Q: How does a binder grip a surface where exposed aromatic and aliphatic side chains lie among charged ones, so that covering the greasy parts risks stripping water from a charge?

A: In general, it has to match both, with nonpolar groups over the greasy parts and polar partners for any charge it buries. Here the target is an MbtH-like domain-containing protein from Streptomyces, and the binder is a nanobody. All the structures and binding effects we discuss are computed, not measured.

Q: The target sequence is: MKCSARLTNSFAGEWELYVVTDGTSLDWPEHSFERTAPVPTLQERADALALLGYSVADEVAWEWQEIPSGVMDRVELLASVNVQPMGGAA

The starting nanobody is: QVQLVESGGGLVQPGGSLRLSCAASGSISNIVRMGWYRQAPGEQRESVASMLLARTTKYADSVKGRFTISRDNAKNTVALQMNSLKPEDTAVYYCHALEDEDGDFYHYWGQGTQVTVSS

Predicted structure:
Amino acid sequence: MKCSARLTNSFAGEWELYVVTDGTSLDWPEHSFERTAPVPTLQERADALALLGYSVADEVAWEWQEIPSGVMDRVELLASVNVQPMGGAA
Amino acid sequence: QVQLVESGGGLVQPGGSLRLSCAASGSISNIVRMGWYRQAPGEQRESVASMLLARTTKYADSVKGRFTISRDNAKNTVALQMNSLKPEDTAVYYCHALEDEDGDFYHYWGQGTQVTVSS
Repeated sequence: MKCSARLTNSFAGEWELYVVTDGTSLDWPEHSFERTAPVPTLQERADALALLGYSVADEVAWEWQEIPSGVMDRVELLASVNVQPMGGAA
Repeated sequence: QVQLVESGGGLVQPGGSLRLSCAASGSISNIVRMGWYRQAPGEQRESVASMLLARTTKYADSVKGRFTISRDNAKNTVALQMNSLKPEDTAVYYCHALEDEDGDFYHYWGQGTQVTVSS
């Protein structure tokens, strides 16, 4: 699995999406939804991924987890799903 | 696996400025967020400023307009420029990093640097 999308609100409660690719995190594309609520819909996530050049792999559901916030008073959420480049080599 | 080293703290008069720096080393390829937290005596540690993927920044309301986070990607350092400092900014400031290692997330903290704003 070389490409995976992350949807997270770990950045001050605002929803952000990034795609894990080869290389370092400095090269990973990202999209900001610029809101704390509601959580992006499946269509909104797909649209954001398409803007970044990716599509969700068929029949794969987003997998949710809690991640530590580094402080005791917040719960941060992350969802992940496998994605693939649209239209060829990335 | 990630080491964070802060520098730049000290004593300054109200209205003054300081620049904190944090160098990240080790296995840094998957760091997705870097930032600064602070903790005053008797208080909980709080977020001050953070940067996602070296691009998107966020600030606590209490420091917005006065503090600026920046990153030098070539040196893997993050800096916090602190202007118009107030006594309530007195705290130990910690560099923080979040790593996304194949879906496992790890927090790393520096040892902290003291900032004191006093006459």

Numbering runs sequentially along each chain, not by an antibody scheme, and swaps always name binder residues. The first trial is R33H in CDR1, where arginine packs on target S10 and F11 and hydrogen-bonds to the S10 backbone. What happens?

A: Predicted binding is about the same. Histidine keeps the packing without the hydrogen bond, which suggests that bond adds little here. The starting design remains the running best.

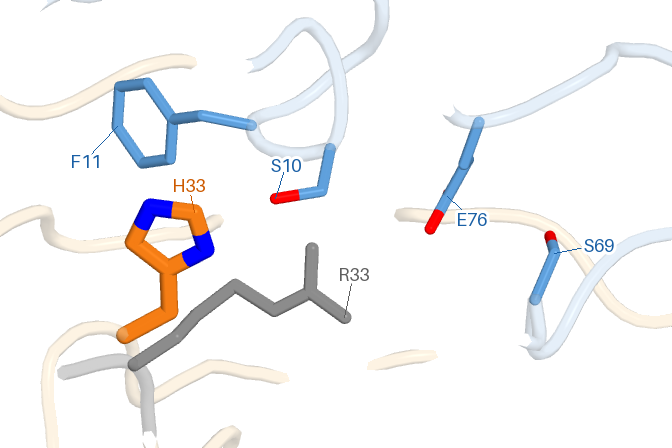
R33H near target S10 and F11, with the old side chain in gray, the new one in orange and target residues in blue. These views use one predicted model apiece and draw its polar contacts as dashes; the description keeps to bonds found in a majority of the models.

Q: What about L52R+D100W+F105V? In CDR2, L52 rests on target E16. In CDR3, D100 forms a salt bridge with target R6 and a hydrogen bond with Y18, while F105 lies against target I67 and L78.

A: Predicted binding is much weaker, and the set is dropped. No reliable binding arrangement emerges, so there are no new contacts to read. Replacing a paired charge with a bulky ring could be costly, but the swaps cannot be separated here.

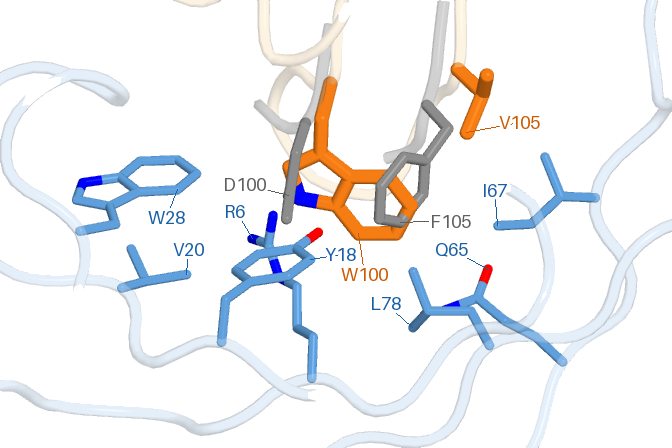
D100W and F105V, with target R6, Y18, I67 and L78.

Q: And S29H? This CDR1 serine touches target T24, and its backbone hydrogen-bonds to target S25.

A: Predicted binding hardly moves, so serine stays. Histidine makes the same contacts, probably because they depend mostly on the main chain.

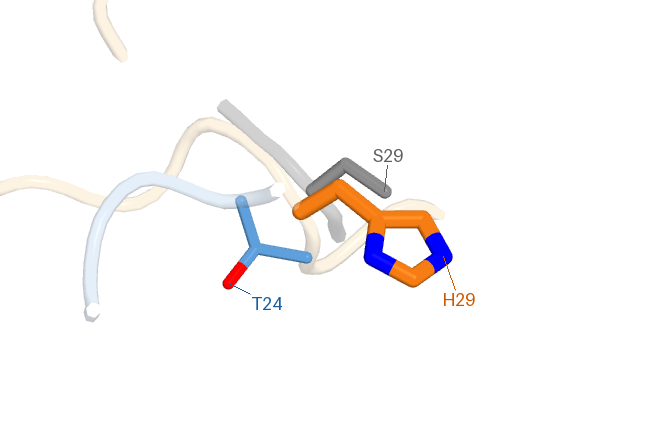
S29H beside target T24.

Q: How does L52R fare alone, replacing the leucine against target E16?

A: It leaves predicted binding essentially unchanged and is not kept. Arginine forms salt bridges with target E16 and E30, but binder L53 loses its packing on Y18 and E30. That loss, and the cost of desolvating the charges, may cancel the gain.

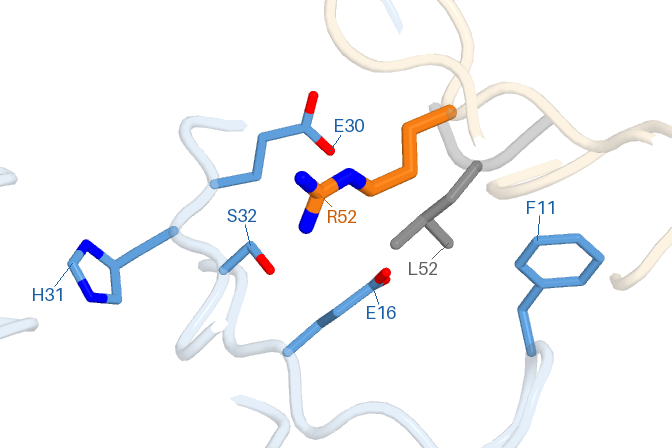
L52R with target E16 and E30.

Q: N30 in CDR1 leans on target W28. What does N30P do?

A: Predicted binding is similar, and asparagine stays. Proline still meets W28. Binder S29 loses its hold on target T24 and S25, while the CDR2 backbone gains hydrogen bonds to target E30, so this looks like an even trade.

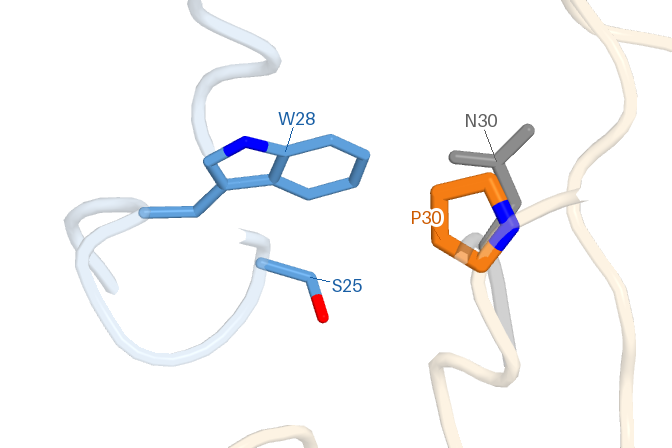
N30P near target S25 and W28.

Q: T56G removes a CDR2 side chain that hydrogen-bonds to target E30. What follows?

A: Predicted binding is stronger, and T56G enters the running best. Glycine only grazes E30, and binder R55 loses hydrogen bonds to the backbone of target L26 and W28. The contacts don't explain the gain, though glycine might let the loop settle differently.

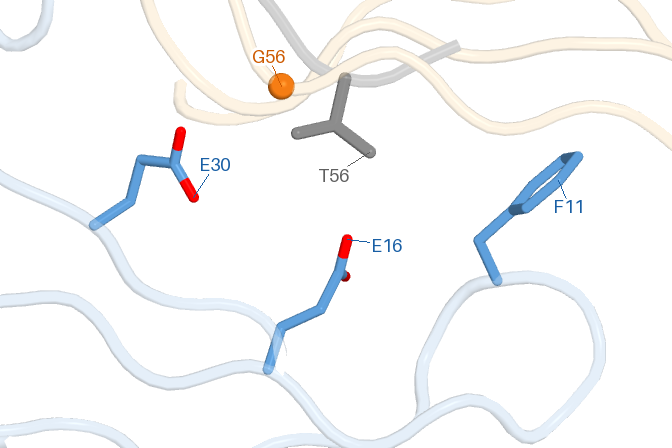
T56G with target F11, E16 and E30.

Q: Next is F105S, at the ring lying against target I67 and L78.

A: There is little change in predicted binding, and the swap is left behind. Serine touches I67 but no longer L78, while binder D100 gains packing on target Y18. The large ring seems dispensable in this setting.

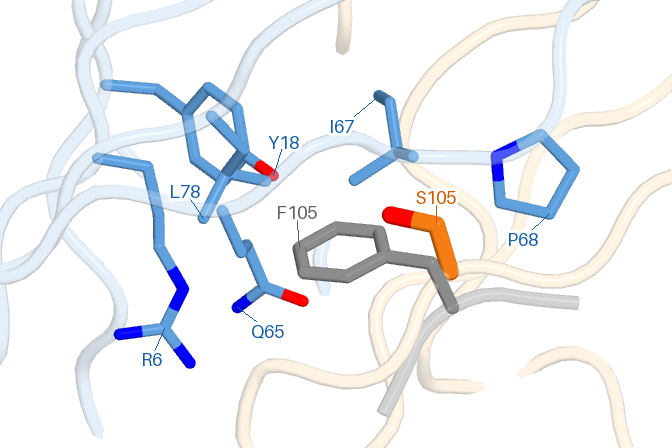
F105S near target I67, P68 and L78.

Q: L53 in CDR2 nestles among target Y18, S25, W28 and E30. What comes of L53Y?

A: It is predicted to impair binding, so leucine stays. Tyrosine makes only glancing contact with target S25 and L26. Its long, flat ring probably cannot occupy the niche that leucine fills.

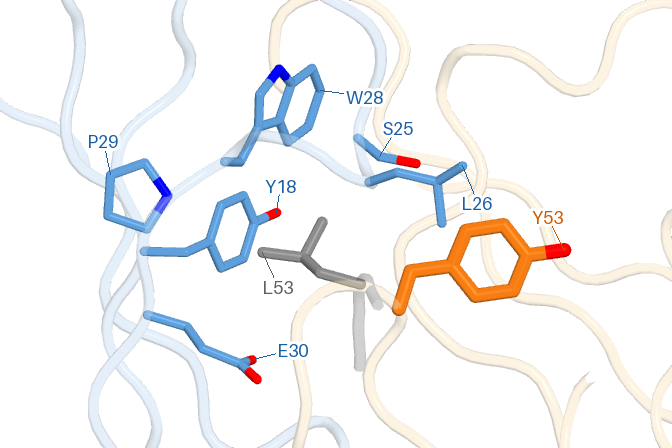
L53Y among target Y18, S25, L26, W28 and E30.

Q: What of N30D+V32R+Y59N? In the running best, N30 just brushes target S25 and W28, V32 in CDR1 packs on target Y18 and W28, and Y59 in CDR2 skims target F11.

A: Predicted binding is far weaker, and none is kept. The nanobody shifts on the target. Its D30 touches W28, N59 has no lasting contact, and R32 pairs with target E16 and E30, keeping Y18 but leaving W28. Binder R33 loses its own salt bridge to E16, so the arginines may compete, though no single swap can be blamed.

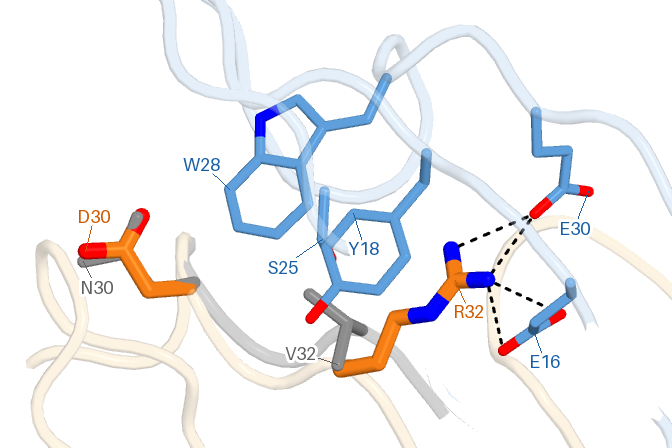
V32R and N30D with target E16, Y18, W28 and E30.

Q: G103 in CDR3 lies near target R6 and Q65 with hardly any contact. What does G103L bring?

A: The swap is predicted to improve binding, and it joins T56G in the running best. Leucine packs on target R6 and S80, and its backbone hydrogen-bonds to Q65. It likely covers surface that glycine leaves bare, as arginine's hydrocarbon stem can make a good nonpolar partner.

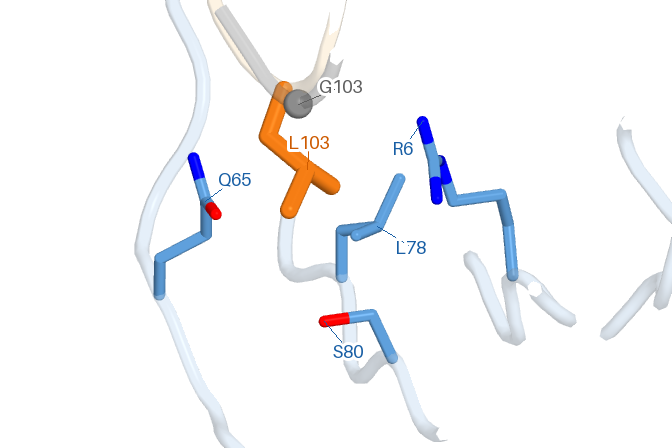
G103L with target R6, Q65 and S80.

Q: Then comes G56N+L98V+L103F. G56 grazes target E30, L98 in CDR3 grazes target S10, and L103 has the contacts just described.

A: Together they are predicted to impair binding severely, and they are discarded. Binder N56 hydrogen-bonds to target E16 and S32, while binder K58 loses its bond to S32. V98 has no stable partner, and F103 keeps the packing but loses the backbone bond to target Q65. Any of these could contribute.

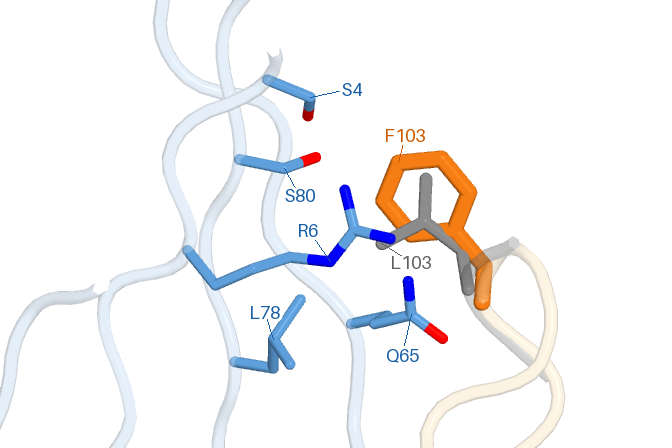
L103F near target R6, Q65 and S80.

Q: A54 in CDR2 only just reaches target L26. How does A54I do?

A: Predicted binding is weaker, so alanine stays. Isoleucine merely brushes target L26 and E30, and binder L52 and K58 lose contacts with E30 and S32 respectively. Branching close to the backbone may disturb the loop without adding useful packing.

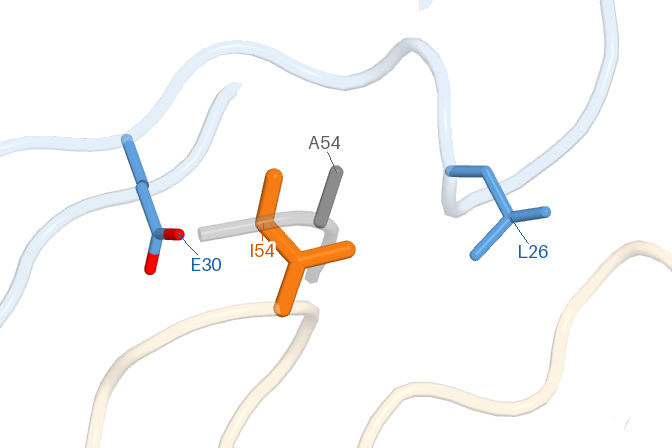
A54I beside target L26 and E30.

Q: And V32F, at the valine against target Y18 and W28?

A: This is predicted to impair binding and is not adopted. Phenylalanine touches the same rings, but binder R33 loses its salt bridge with target E16, and binder K58 its bond to S32. The extra bulk may push nearby polar pairs out of register.

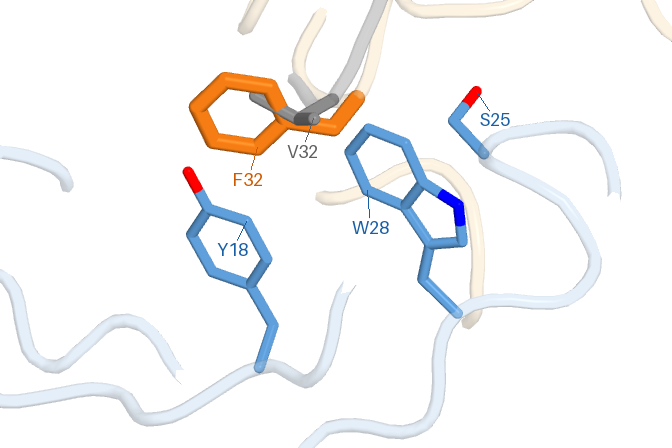
V32F with target Y18 and W28.

Q: K58 in CDR2 lies along target F11, E14 and E16, with a salt bridge to E14 and a hydrogen bond to S32. What does K58Y give?

A: Weaker predicted binding, so lysine stays. Tyrosine touches only target A12. Lysine probably suits this spot because its stem can lie on F11 while its charged tip serves the acidic patch.

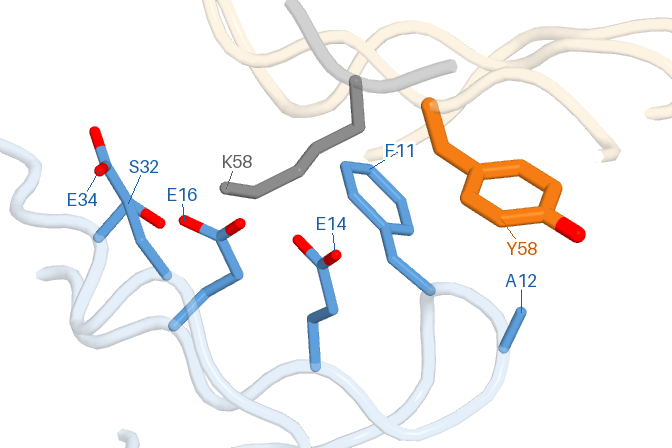
K58Y near target F11, A12, E14, E16 and S32.

Q: Consider S29H+L53K+L98S. S29 holds target T24 and S25, L53 sits among target Y18, S25, W28 and E30, and L98 scarcely meets target S10.

A: Predicted binding is much weaker, and the running best stands. H29 keeps serine's contacts, and S98 makes none that persist. K53 touches target S25 and W28 and bonds to the W28 backbone, but gives up Y18 and E30. Since S29H is neutral alone in the starting design, suspicion falls on the other swaps.

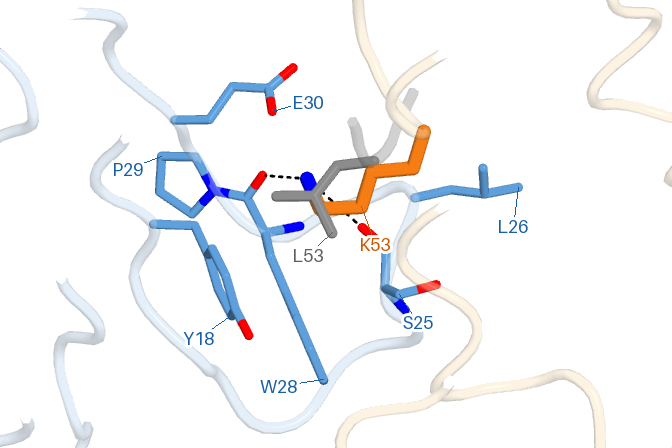
L53K among target Y18, S25, W28 and E30.

Q: What about R33S+D100N+L103N? R33 now engages target S10, F11 and E16. D100 pairs with target R6 and bonds to Y18, and L103 packs on target R6 and S80 and bonds to Q65.

A: The combination is predicted to impair binding greatly and is dropped. S33 retains only F11, N100 hydrogen-bonds to R6 and Y18 without a salt bridge, and N103 keeps just the backbone bond to Q65. Charge pairing and nonpolar cover disappear together, so their shares are unknown.

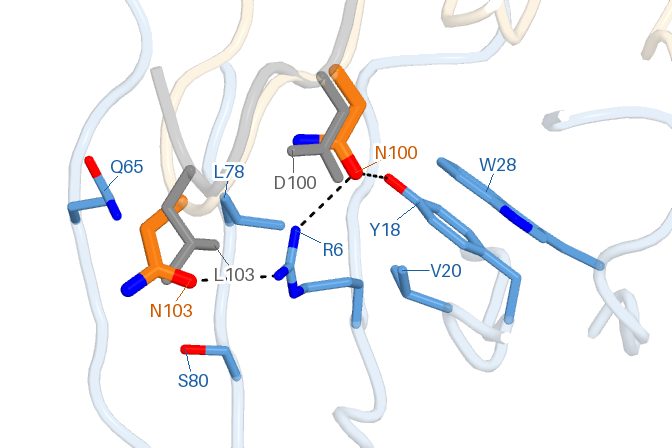
L103N and D100N with target R6, Y18, Q65 and S80.

Q: How does A54Y+G56T+H107N turn out? A54 and G56 lightly touch target L26 and E30 respectively. H107 in CDR3 packs on target P68 and S69 and hydrogen-bonds to the P68 backbone.

A: Predicted binding is stronger, and all three pass into the running best. Y54 packs on L26, the restored T56 bonds to E30, and N107 keeps both contacts with P68. Binder R55 gains a salt bridge to E30 and a bond to the target W28 backbone, and framework R45 bonds to the target G70 backbone. Covering L26 may help, but no swap can take the credit alone, least of all G56T, which undoes an earlier improvement.

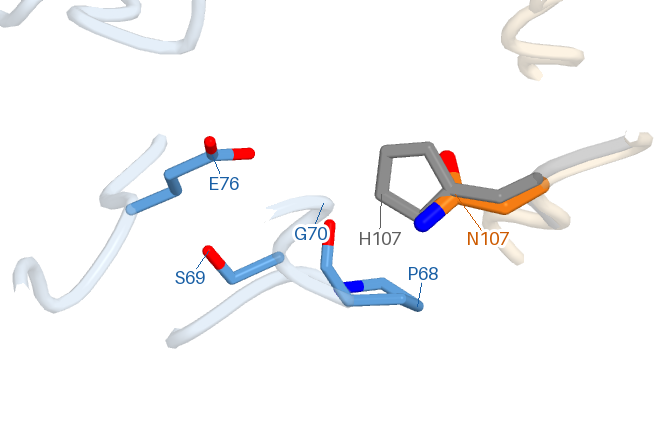
H107N near target P68, S69 and G70.

Q: What happens with L103S, at the leucine that covers target R6 and S80 and bonds to Q65?

A: Predicted binding is weaker, and leucine stays. Serine hydrogen-bonds to R6 but loses the packing and the Q65 bond. An exposed hydrogen bond seems a poor replacement for leucine's fit.

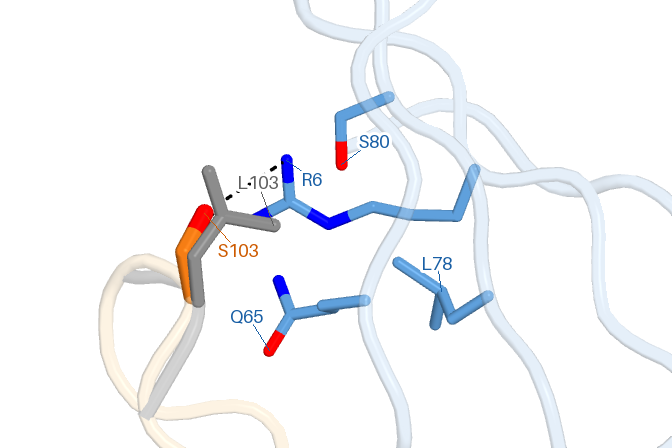
L103S with target R6, Q65 and S80.

Q: And V32I, again at the valine on target Y18 and W28?

A: Predicted binding stays level, so valine is retained. Isoleucine meets the same rings, suggesting room for an extra carbon but no reward for it.

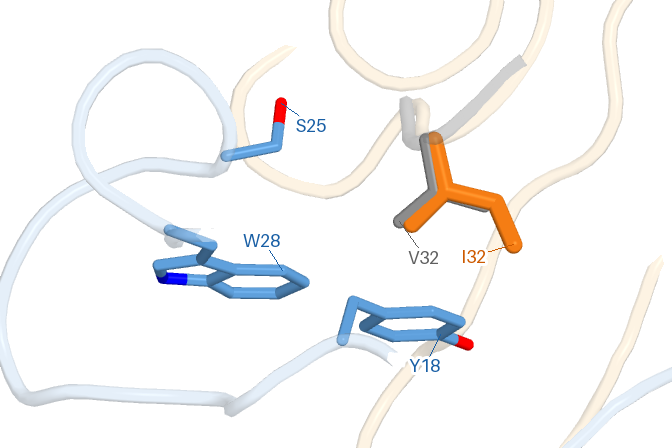
V32I against target Y18 and W28.

Q: Which design is best overall?

A: It is the start with A54Y+G103L+H107N, position 56 having returned to threonine. Its predicted binding is much stronger than the start's, and the interface is modelled with confidence.

Its sequence is: QVQLVESGGGLVQPGGSLRLSCAASGSISNIVRMGWYRQAPGEQRESVASMLLYRTTKYADSVKGRFTISRDNAKNTVALQMNSLKPEDTAVYYCHALEDEDLDFYNYWGQGTQVTVSS

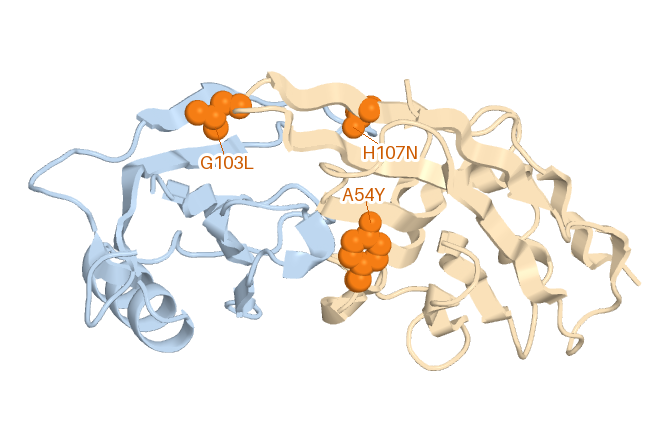
The final complex, with the target in pale blue, the binder in pale orange and the side chains that differ from the start as orange spheres.

Q: What does this target want from a binder?

A: The predictions favor compact aliphatic side chains against target Y18 and W28: leucine at binder 53, and valine or isoleucine at 32. They favor leucine at binder 103 over target R6 and S80, and lysine at binder 58 beside target F11 and E14. Binder D100 pairs with target R6 and Y18, but is never swapped alone. Likewise, binder Y54 on target L26 and N107 on target P68 have support only as part of a combination.

Binder positions 29, 30, 33, 52 and 105 each tolerate the single swap tried, and the preference at 56 may depend on its neighbors. The predictions disfavor the aromatic replacements tried at 32, 53 and 58, isoleucine at 54, and a small polar residue at 103. They also caution against trusting a new salt bridge or hydrogen bond that comes at the expense of existing packing.